# Mutating a minibinder against riboflavin synthase

Target, riboflavin synthase from Chloroflexota: MFTGIIEEIGTVESLTEIDGGWSLTVQATTVLQGTEQGHSIAVNGACLTVTALTNSTFTVGLSPETLRRTNLGDLRIGDGVNLERSLAVNGRIGGHFVQGHVDGTGVITAFHPEGDSLWVTVATTPDLLRYIVPKGYIAVDGTSLTVVEVLPDVFTFMLVAYTQQHITLPRKPVGSRVNLEVDVLAKYVEKFIGEMPYAVRQR

Starting binder: EDIEEELDEAYEKVKSNDDKKELFRRIHRDNIVETLRAQAKFAYRRAKERGIDLDLQEIFEALVEQLMNILRRNQ

A model of the two together, with the target as the first chain:
């Protein structure tokens, strides 16, 4: 379980193909503190199990399904990645509940500066957009963000100056894929409503 | 029609419930209020699309219980 508050930007040190998946090694500092083999780290919002550590790196396995469902298949040596350690017992939740189970991806279609803030537009599929609501939460590459607008093909959010300095998103070009995890409460709402009897008139 | 007023009433009832204090202690208060209101509106809109007359108090309580279950699983 995570909160969507990014602790540091790591750097991809190596990628090694193993049986259709990858072994990913990431340079880090902050997230290594108190981390042991078998612990979880979210990488761009994907919950991954640490298989090895050094004083300056950690290593995780990327399954073929993870590579297909997330932007982790786009990674190259030297790329930045958003990192968050799993929530500590009795830890405060600065964002929202983030499971680290990426639901799909979106594509950055625009950036628009406004003063020190940065507006971001992300295109995604109807299957994800149905769970995205104005003033609700979404995790984008593992960052907890408040949704501003939802349109037929896109949603928007705004990055304050502090957030811009602490996540990879503003450094990515338009056209880049981002990992999306919709709010678990939105999934619960859809399940809850879906279990209710249908009215005679459906629209 | 005055869904914002109904949401305010639902929030105050949940806020006064001692069993829910742990939720409000661990989550930044503004975050939980915004999340609950947004998701309750989402539920209301989805129910209207299906012709279901939604009880907002029940939805609010159900959402709070889901958050409590998440907190309990991660302790």

All structures and outcomes here are computed by a prediction model, not measured.

## Helices facing the target's Leu185

Q: What happens when the binder's Gln66 is mutated to Phe?

A: Predicted binding is stronger, and this variant becomes the running best. From helix 4, Gln66 packs against the target's Tyr188, whereas Phe also reaches Val184 and Leu185. An aromatic ring probably suits this nonpolar stretch of target helix better than an amide does. Elsewhere, the binder's His28 gains hydrogen bonds to the target's Arg92 and Ile93.

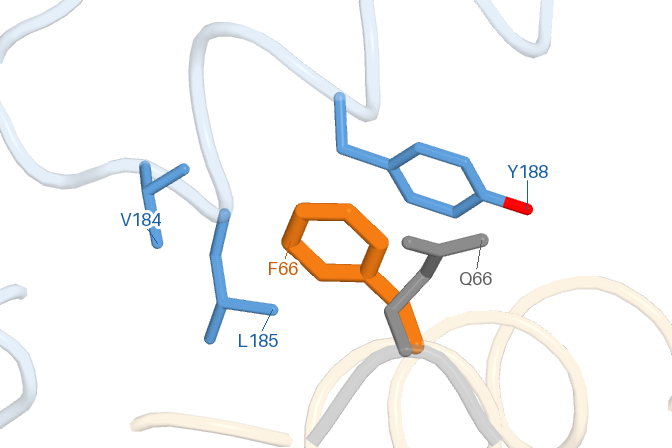
Gln66 to Phe beside the target's Val184, Leu185 and Tyr188, with the old side chain gray, the new one orange and target residues blue. Throughout, dashed lines are the polar contacts of just the one model drawn; only those that persist from model to model count as bonds in the text.

Q: How does the binder fare with Gln39 to Thr and Gly51 to Ser?

A: It is predicted to bind far more weakly. In helix 3, Gln39 lies against the target's Leu185 and Ala186, and the shorter Thr keeps only Leu185. Loop position 51 makes no lasting target contact as either residue. Lost packing or a less flexible loop could be responsible.

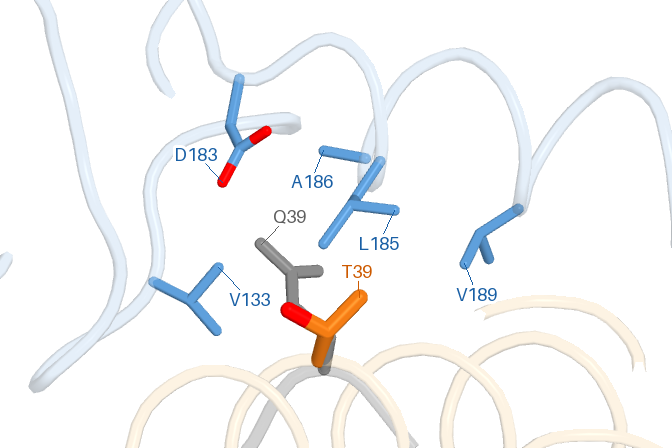
Gln39 to Thr, with the target's Val133, Asp183, Leu185, Ala186 and Val189.

Q: What follows from combining Gln39 to Ile, Arg46 to Lys and Asn74 to His?

A: The variant is much less likely to bind, by the model, which cannot place it reliably. In the running best, Gln39 packs on the target's Leu185 and Ala186, while Asn74 only grazes Met1, Val89 and Asn90. The binder's Arg46 forms a salt bridge with the target's Glu190 and a hydrogen bond to the Arg130 backbone. Lys keeps the charge but may not reach both partners, though no mutation can be singled out.

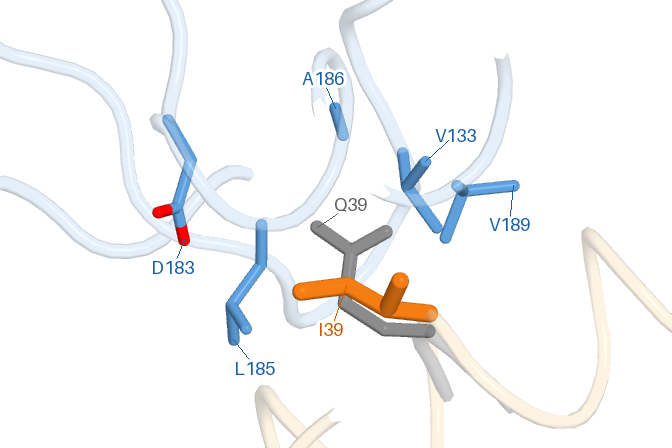
Gln39 to Ile, with the variant laid onto the earlier design's pose, near the target's Val133, Leu185, Ala186 and Val189.

## The target's loop from Asn90 to Phe97

Q: What does Leu71 to Trp do in the binder's helix 4?

A: Predicted binding is reduced. Leu71 packs against the target's Phe97, but Trp hardly meets it, suggesting that the larger ring fits this spot less well. The binder's Arg26 also moves its hydrogen bond from the backbone of the target's Gly91 to that of Asn90.

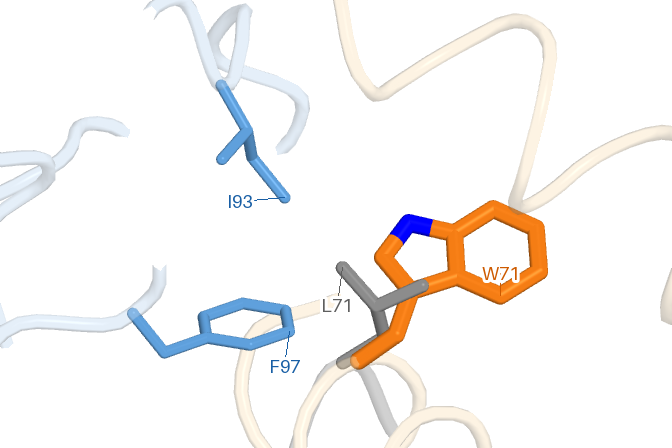
Leu71 to Trp beside the target's Ile93 and Phe97.

Q: What is the effect of Arg26 to Leu in the binder's helix 2?

A: Predicted binding is much weaker. Arg26 rests on the target's Asn90, hydrogen-bonds to the Gly91 backbone and pairs backbone to backbone with Ile93. Leu merely brushes Ile93, and the nearby binder residue His28 loses its hold on the target's Arg92 and Ile93. The long, hydrogen-bonding Arg side chain appears to anchor this whole segment.

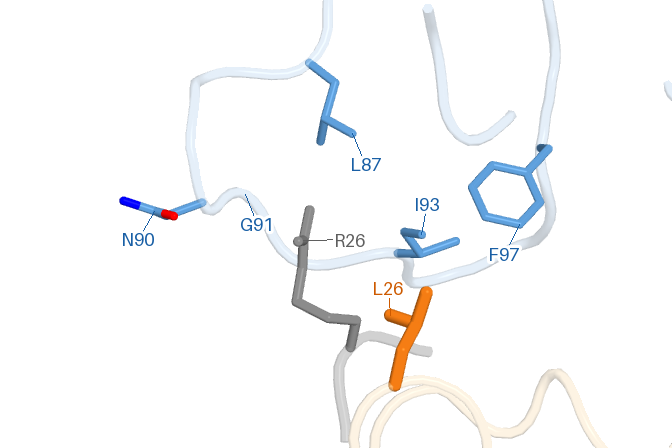
Arg26 to Leu, with the target's Leu87, Asn90, Gly91, Ile93 and Phe97.

Q: How do Ala38 to Thr, Asp53 to Ser and Leu67 to Ile work together?

A: The variant is inferior by the score. In helix 4, Ile67 packs on the target's Phe97 and Leu185 just as Leu does, and positions 38 and 53 make only glancing contacts before and after. The binder's Arg26 and Ile27 lose contacts with the target's Ile93, and its Arg29 comes near the like-charged Arg92. The contacts do not reveal which mutation causes this.

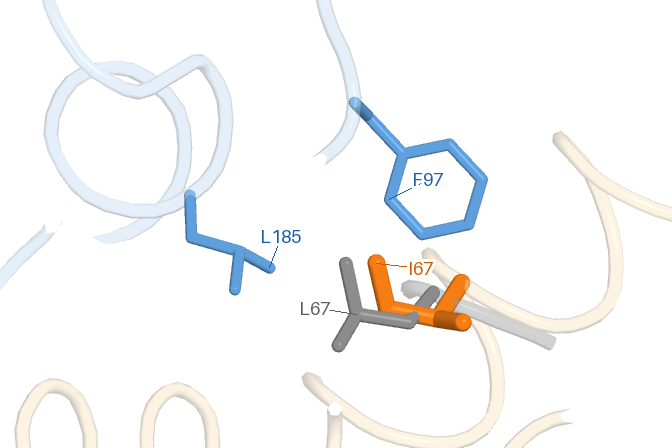
Leu67 to Ile, with the target's Phe97 and Leu185.

Q: What comes of Arg26 to Pro, Glu34 to Asp and Ala62 to Ile?

A: Predicted binding is sharply reduced. Pro26, which has no backbone NH to donate, keeps none of Arg's contacts. In helix 3, Asp34 gives up Glu's salt bridge with the target's Lys135 and packs on Tyr137. In helix 4, Ile62 adds the target's Tyr188 to the Phe192 contact of Ala. Given the result with Leu26, losing Arg26 is a likely contributor.

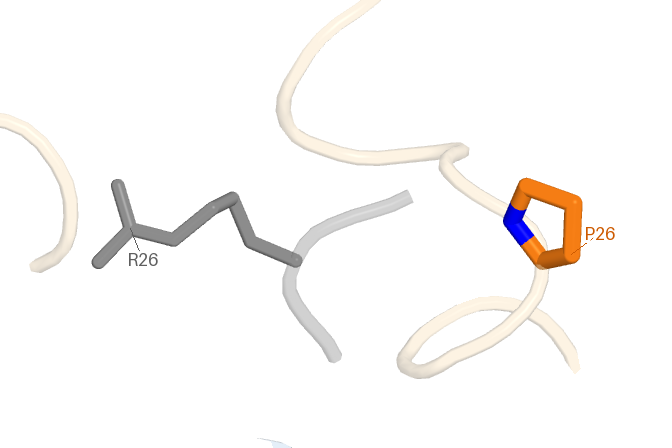
Arg26 to Pro, with the old binder laid onto the new pose and no target residue close enough to be drawn.

Q: What happens with Arg29 to Glu, Ile32 to Trp and Leu36 to Ala, all in helix 3?

A: By the model, this variant is far less likely to bind, and it has no dependable pose. In the running best, Arg29 packs on the target's Gly95, Tyr137 and Ser144 and hydrogen-bonds to Ser144 and Thr146. The binder's Ile32 backbone bonds to the target's Tyr137, and Leu36 skims Leu185. Charge reversal, added bulk or lost support within the binder could each be at fault.

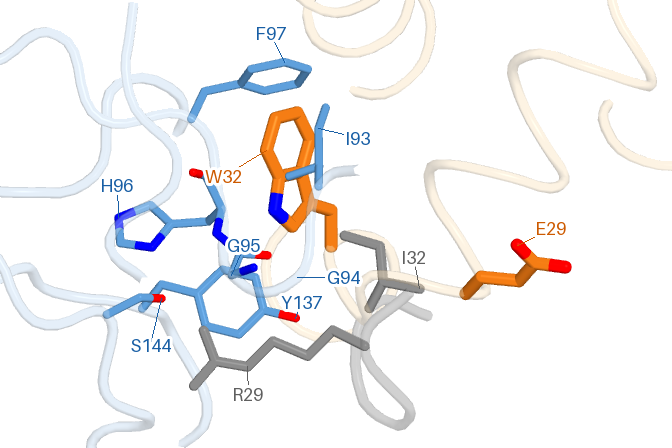
Arg29 to Glu and Ile32 to Trp, with the variant laid onto the earlier design's pose, near the target's Ile93 through Phe97, Tyr137 and Ser144.

Q: What about Arg26 to Glu alone?

A: Predicted binding is far weaker, and the model settles on no trustworthy pose. Glu cannot donate a hydrogen bond to a backbone carbonyl, as Arg presumably does at the target's Gly91. Since nonpolar Leu also fares badly, simply having a polar or a hydrophobic side chain here seems insufficient.

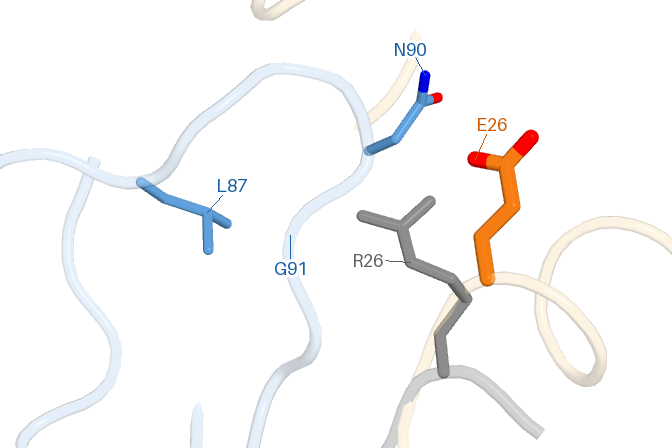
Arg26 to Glu near the target's Leu87, Asn90 and Gly91.

## Helix 3, from the target's Lys135 to Glu190

Q: How does the binder respond to Glu34 to Arg, Thr35 to Asn and Ala62 to Ser?

A: It is predicted to bind more tightly, and all three mutations enter the running best. Arg34 trades Glu's salt bridge with the target's Lys135 for hydrogen bonds to the Lys135 backbone, Tyr137 and Thr146. Asn35 stays against the target's Tyr137 and hydrogen-bonds to Asp183, where Thr bonds to the Lys135 backbone. Ser62 adds packing on the target's Tyr188. The wider polar network may outweigh the lost salt bridge and the lost His28 contacts, but the credit cannot be divided.

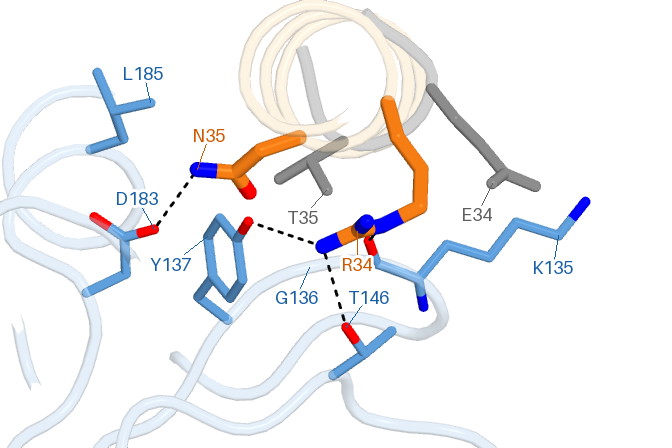
Thr35 to Asn and Glu34 to Arg, with the target's Lys135, Gly136, Tyr137, Thr146 and Asp183.

Q: What results from Arg46 to Lys, Glu61 to Phe and Leu71 to Trp?

A: The variant is far inferior by the score. Lys46 loses Arg's salt bridge with the target's Glu190 and only brushes Ile193. Position 61 in helix 4 has no stable target contact either way, and Trp71 packs on the target's Phe97, as Leu does. The missing salt bridge is a plausible cause, although Trp71 is also unfavorable alone.

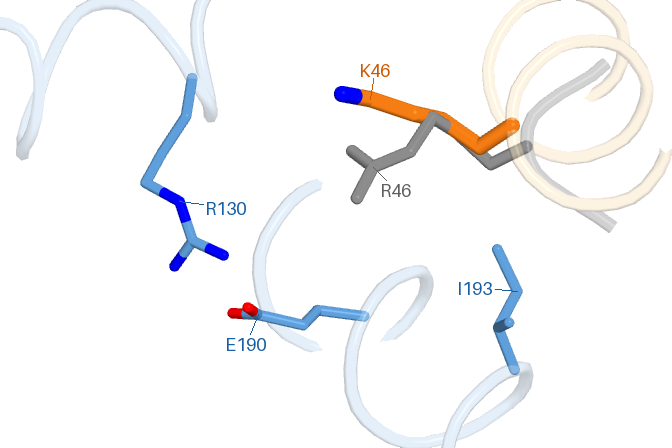
Arg46 to Lys, with the target's Arg130, Glu190 and Ile193.

Q: How do Arg26 to Asn, Gln39 to Ile and Leu71 to Trp fare as a set?

A: Predicted binding is weaker. Asn26 keeps the backbone pairing with the target's Ile93 but loses Asn90 and Gly91. Ile39 adds the target's Val133 to its contacts, and Trp71 adds Ile93. This extra packing does not rescue the variant, perhaps because it changes both Arg26 and Leu71, where single mutations have already proved costly.

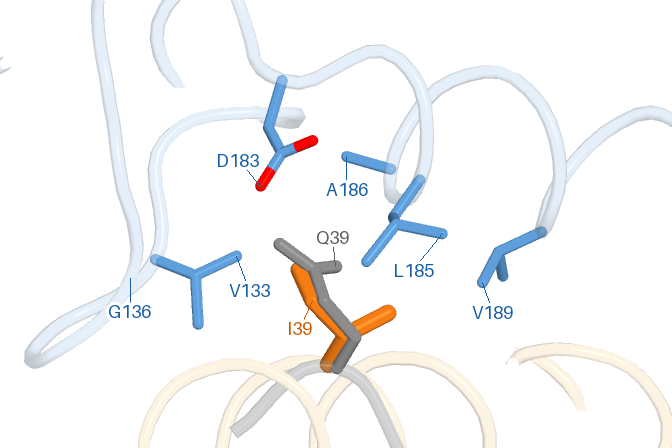
Gln39 to Ile, with the target's Val133, Asp183, Leu185, Ala186 and Val189.

## The Phe97 patch and the flanking surfaces

Q: What do Ile27 to Val and Ile70 to Leu do?

A: Predicted binding is improved, and both mutations join the running best. Val27, in the loop after helix 2, still packs on the target's Ile93 and Phe97, and Leu70 in helix 4 still packs on Phe97. The binder's Leu23 now reaches Phe97 too, and its Asn35 gains a hydrogen bond to the target's Tyr137 backbone, though Arg34 lets go of Tyr137. The reshaped side chains may let the hydrophobic cluster close more snugly.

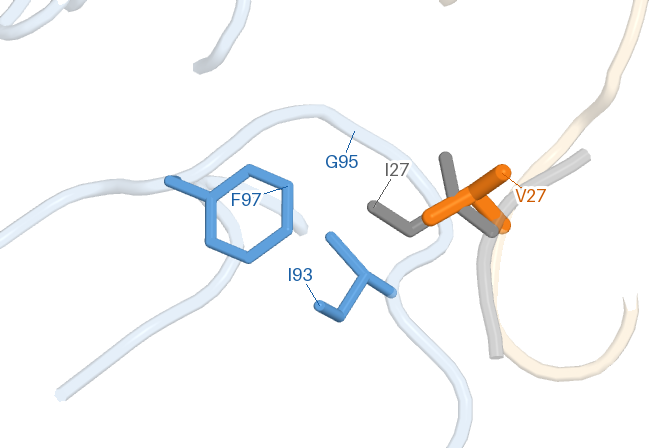
Ile27 to Val, with the target's Ile93, Gly95 and Phe97.

Q: What is the result of Lys20 to Phe, Gln39 to Ile and Leu63 to Thr?

A: This variant is superior by the score and becomes the running best. Ile39 keeps the target's Leu185 and Ala186 and adds Val189, a nonpolar setting that should suit it. Thr63 in helix 4 retains Leu's contacts with the target's Leu185 and Tyr188, while position 20 in helix 2 makes no steady contact. Elsewhere, the binder's Arg46, Ala47 and Leu71 gain packing on the target's Glu190, Ile193 and Ile93, respectively. Ile39 also appears in two weaker variants, so its own effect remains uncertain.

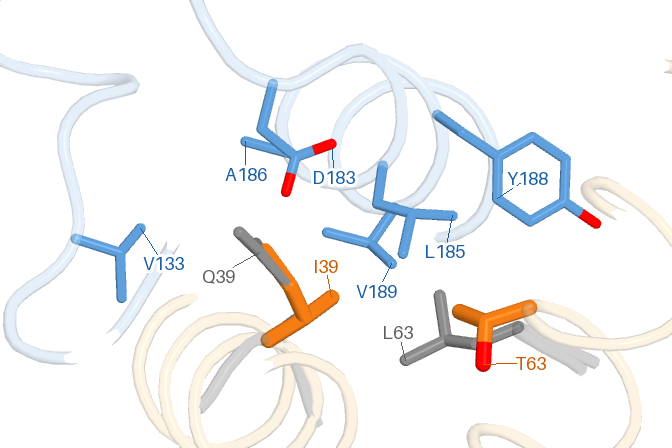
Gln39 to Ile and Leu63 to Thr, with the target's Val133, Leu185, Ala186, Tyr188 and Val189.

Q: What does Gln75 to Glu do at the binder's C terminus?

A: Predicted binding is essentially unchanged, and the running best keeps Gln. Gln75 grazes the target's Val89, whereas Glu packs on it and hydrogen-bonds to the Asn90 backbone. The binder's Asn74 meanwhile loses its bond to the target's Leu87 backbone, so the changes may cancel.

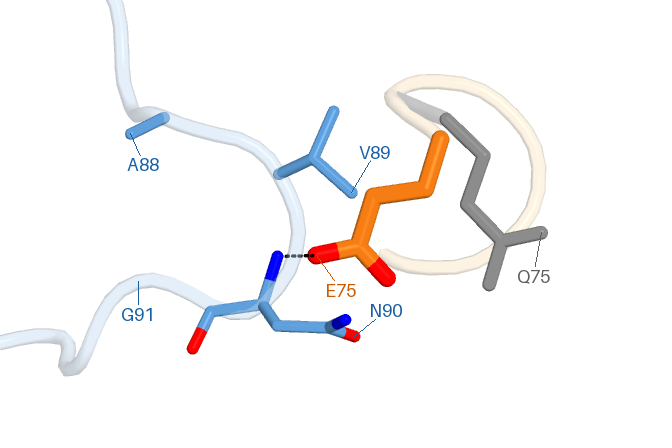
Gln75 to Glu beside the target's Ala88, Val89, Asn90 and Gly91.

Q: What follows from Val27 to Ala, Arg50 to Ser and Leu70 to Val?

A: The variant is predicted to bind much more weakly, and its pose shifts. Ala27 loses the target's Phe97 and scarcely reaches Ile93. In helix 3, Ser50 gives up Arg's salt bridge with the target's Glu190 and its packing on Ile193. Val70 still touches the target's Phe97, but the binder's Leu23 no longer does. The shorter side chains probably loosen two separate parts of the interface at once.

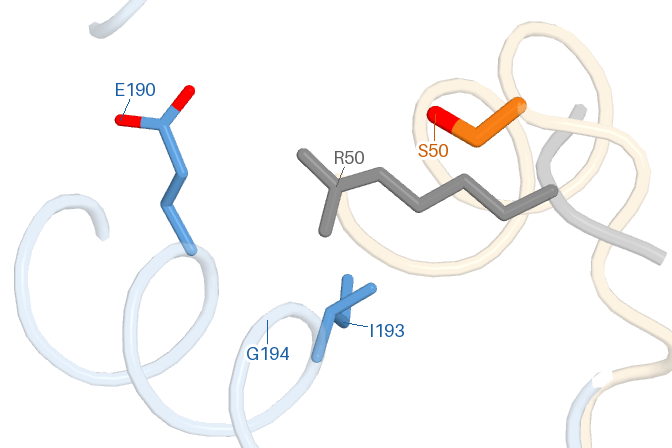
Arg50 to Ser, with the target's Glu190, Ile193 and Gly194.

Q: What is the effect of Ala38 to Tyr in helix 3?

A: Predicted binding is greatly reduced. Ala38 packs against the target's Lys135, yet the larger Tyr makes only slight contact. The binder's Asn35 loses its bond to the target's Tyr137 backbone, and its Phe42 and Arg46 stop packing on Glu190. The ring probably lacks room and unseats the helix.

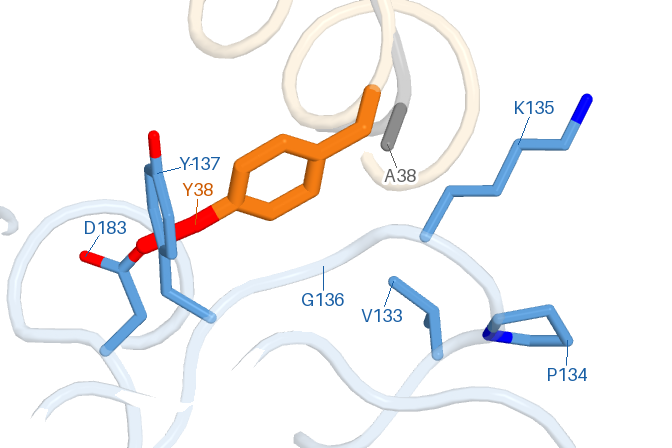
Ala38 to Tyr, with the target's Val133 through Tyr137 and Asp183.

## The whole interface

The best design overall carries Lys20 to Phe, Ile27 to Val, Glu34 to Arg, Thr35 to Asn, Gln39 to Ile, Ala62 to Ser, Leu63 to Thr, Gln66 to Phe and Ile70 to Leu. Its predicted binding is far stronger than the starting binder's, and the model is confident of its interface.

Final binder: EDIEEELDEAYEKVKSNDDFKELFRRVHRDNIVRNLRAIAKFAYRRAKERGIDLDLQEIFESTVEFLMNLLRRNQ

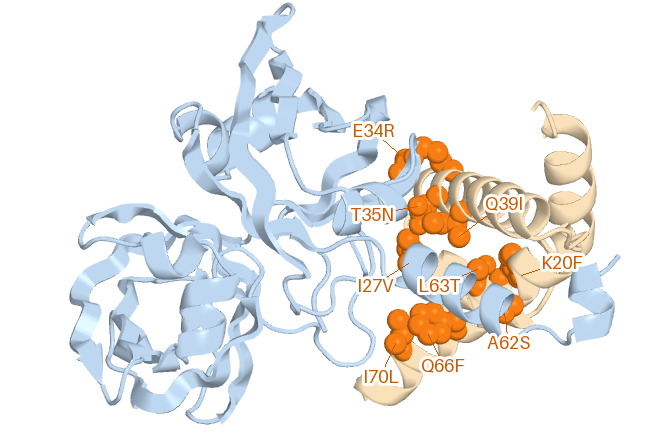
The final complex, with the target pale blue, the binder pale orange and side chains that differ from the start as orange spheres.

The predictions favor nonpolar packing on two target surfaces. The target's Ile93 and Phe97 take medium-sized aliphatic side chains, supplied by the binder's Leu23, Val27, Leu67, Leu70 and Leu71. The target helix from Val184 to Val189 is covered by the binder's Ile39, Phe42 and Phe66, with the best evidence for Phe66, which helps alone.

Around this packing, the predictions favor specific polar anchors. The clearest is the binder's Arg26, against the target's Asn90 to Ile93 loop. The binder's Arg46 and Arg50 pair with the target's Glu190, and its Arg34 and Asn35 hydrogen-bond to the target's Lys135, Tyr137, Thr146 and Asp183, although these positions are only tested in combinations.

The predictions argue against replacing the binder's Arg26, enlarging Ala38 to Tyr or putting Trp at position 71. More tentatively, they disfavor Lys46, Ser50 and trimming positions 27 and 70 to Ala and Val.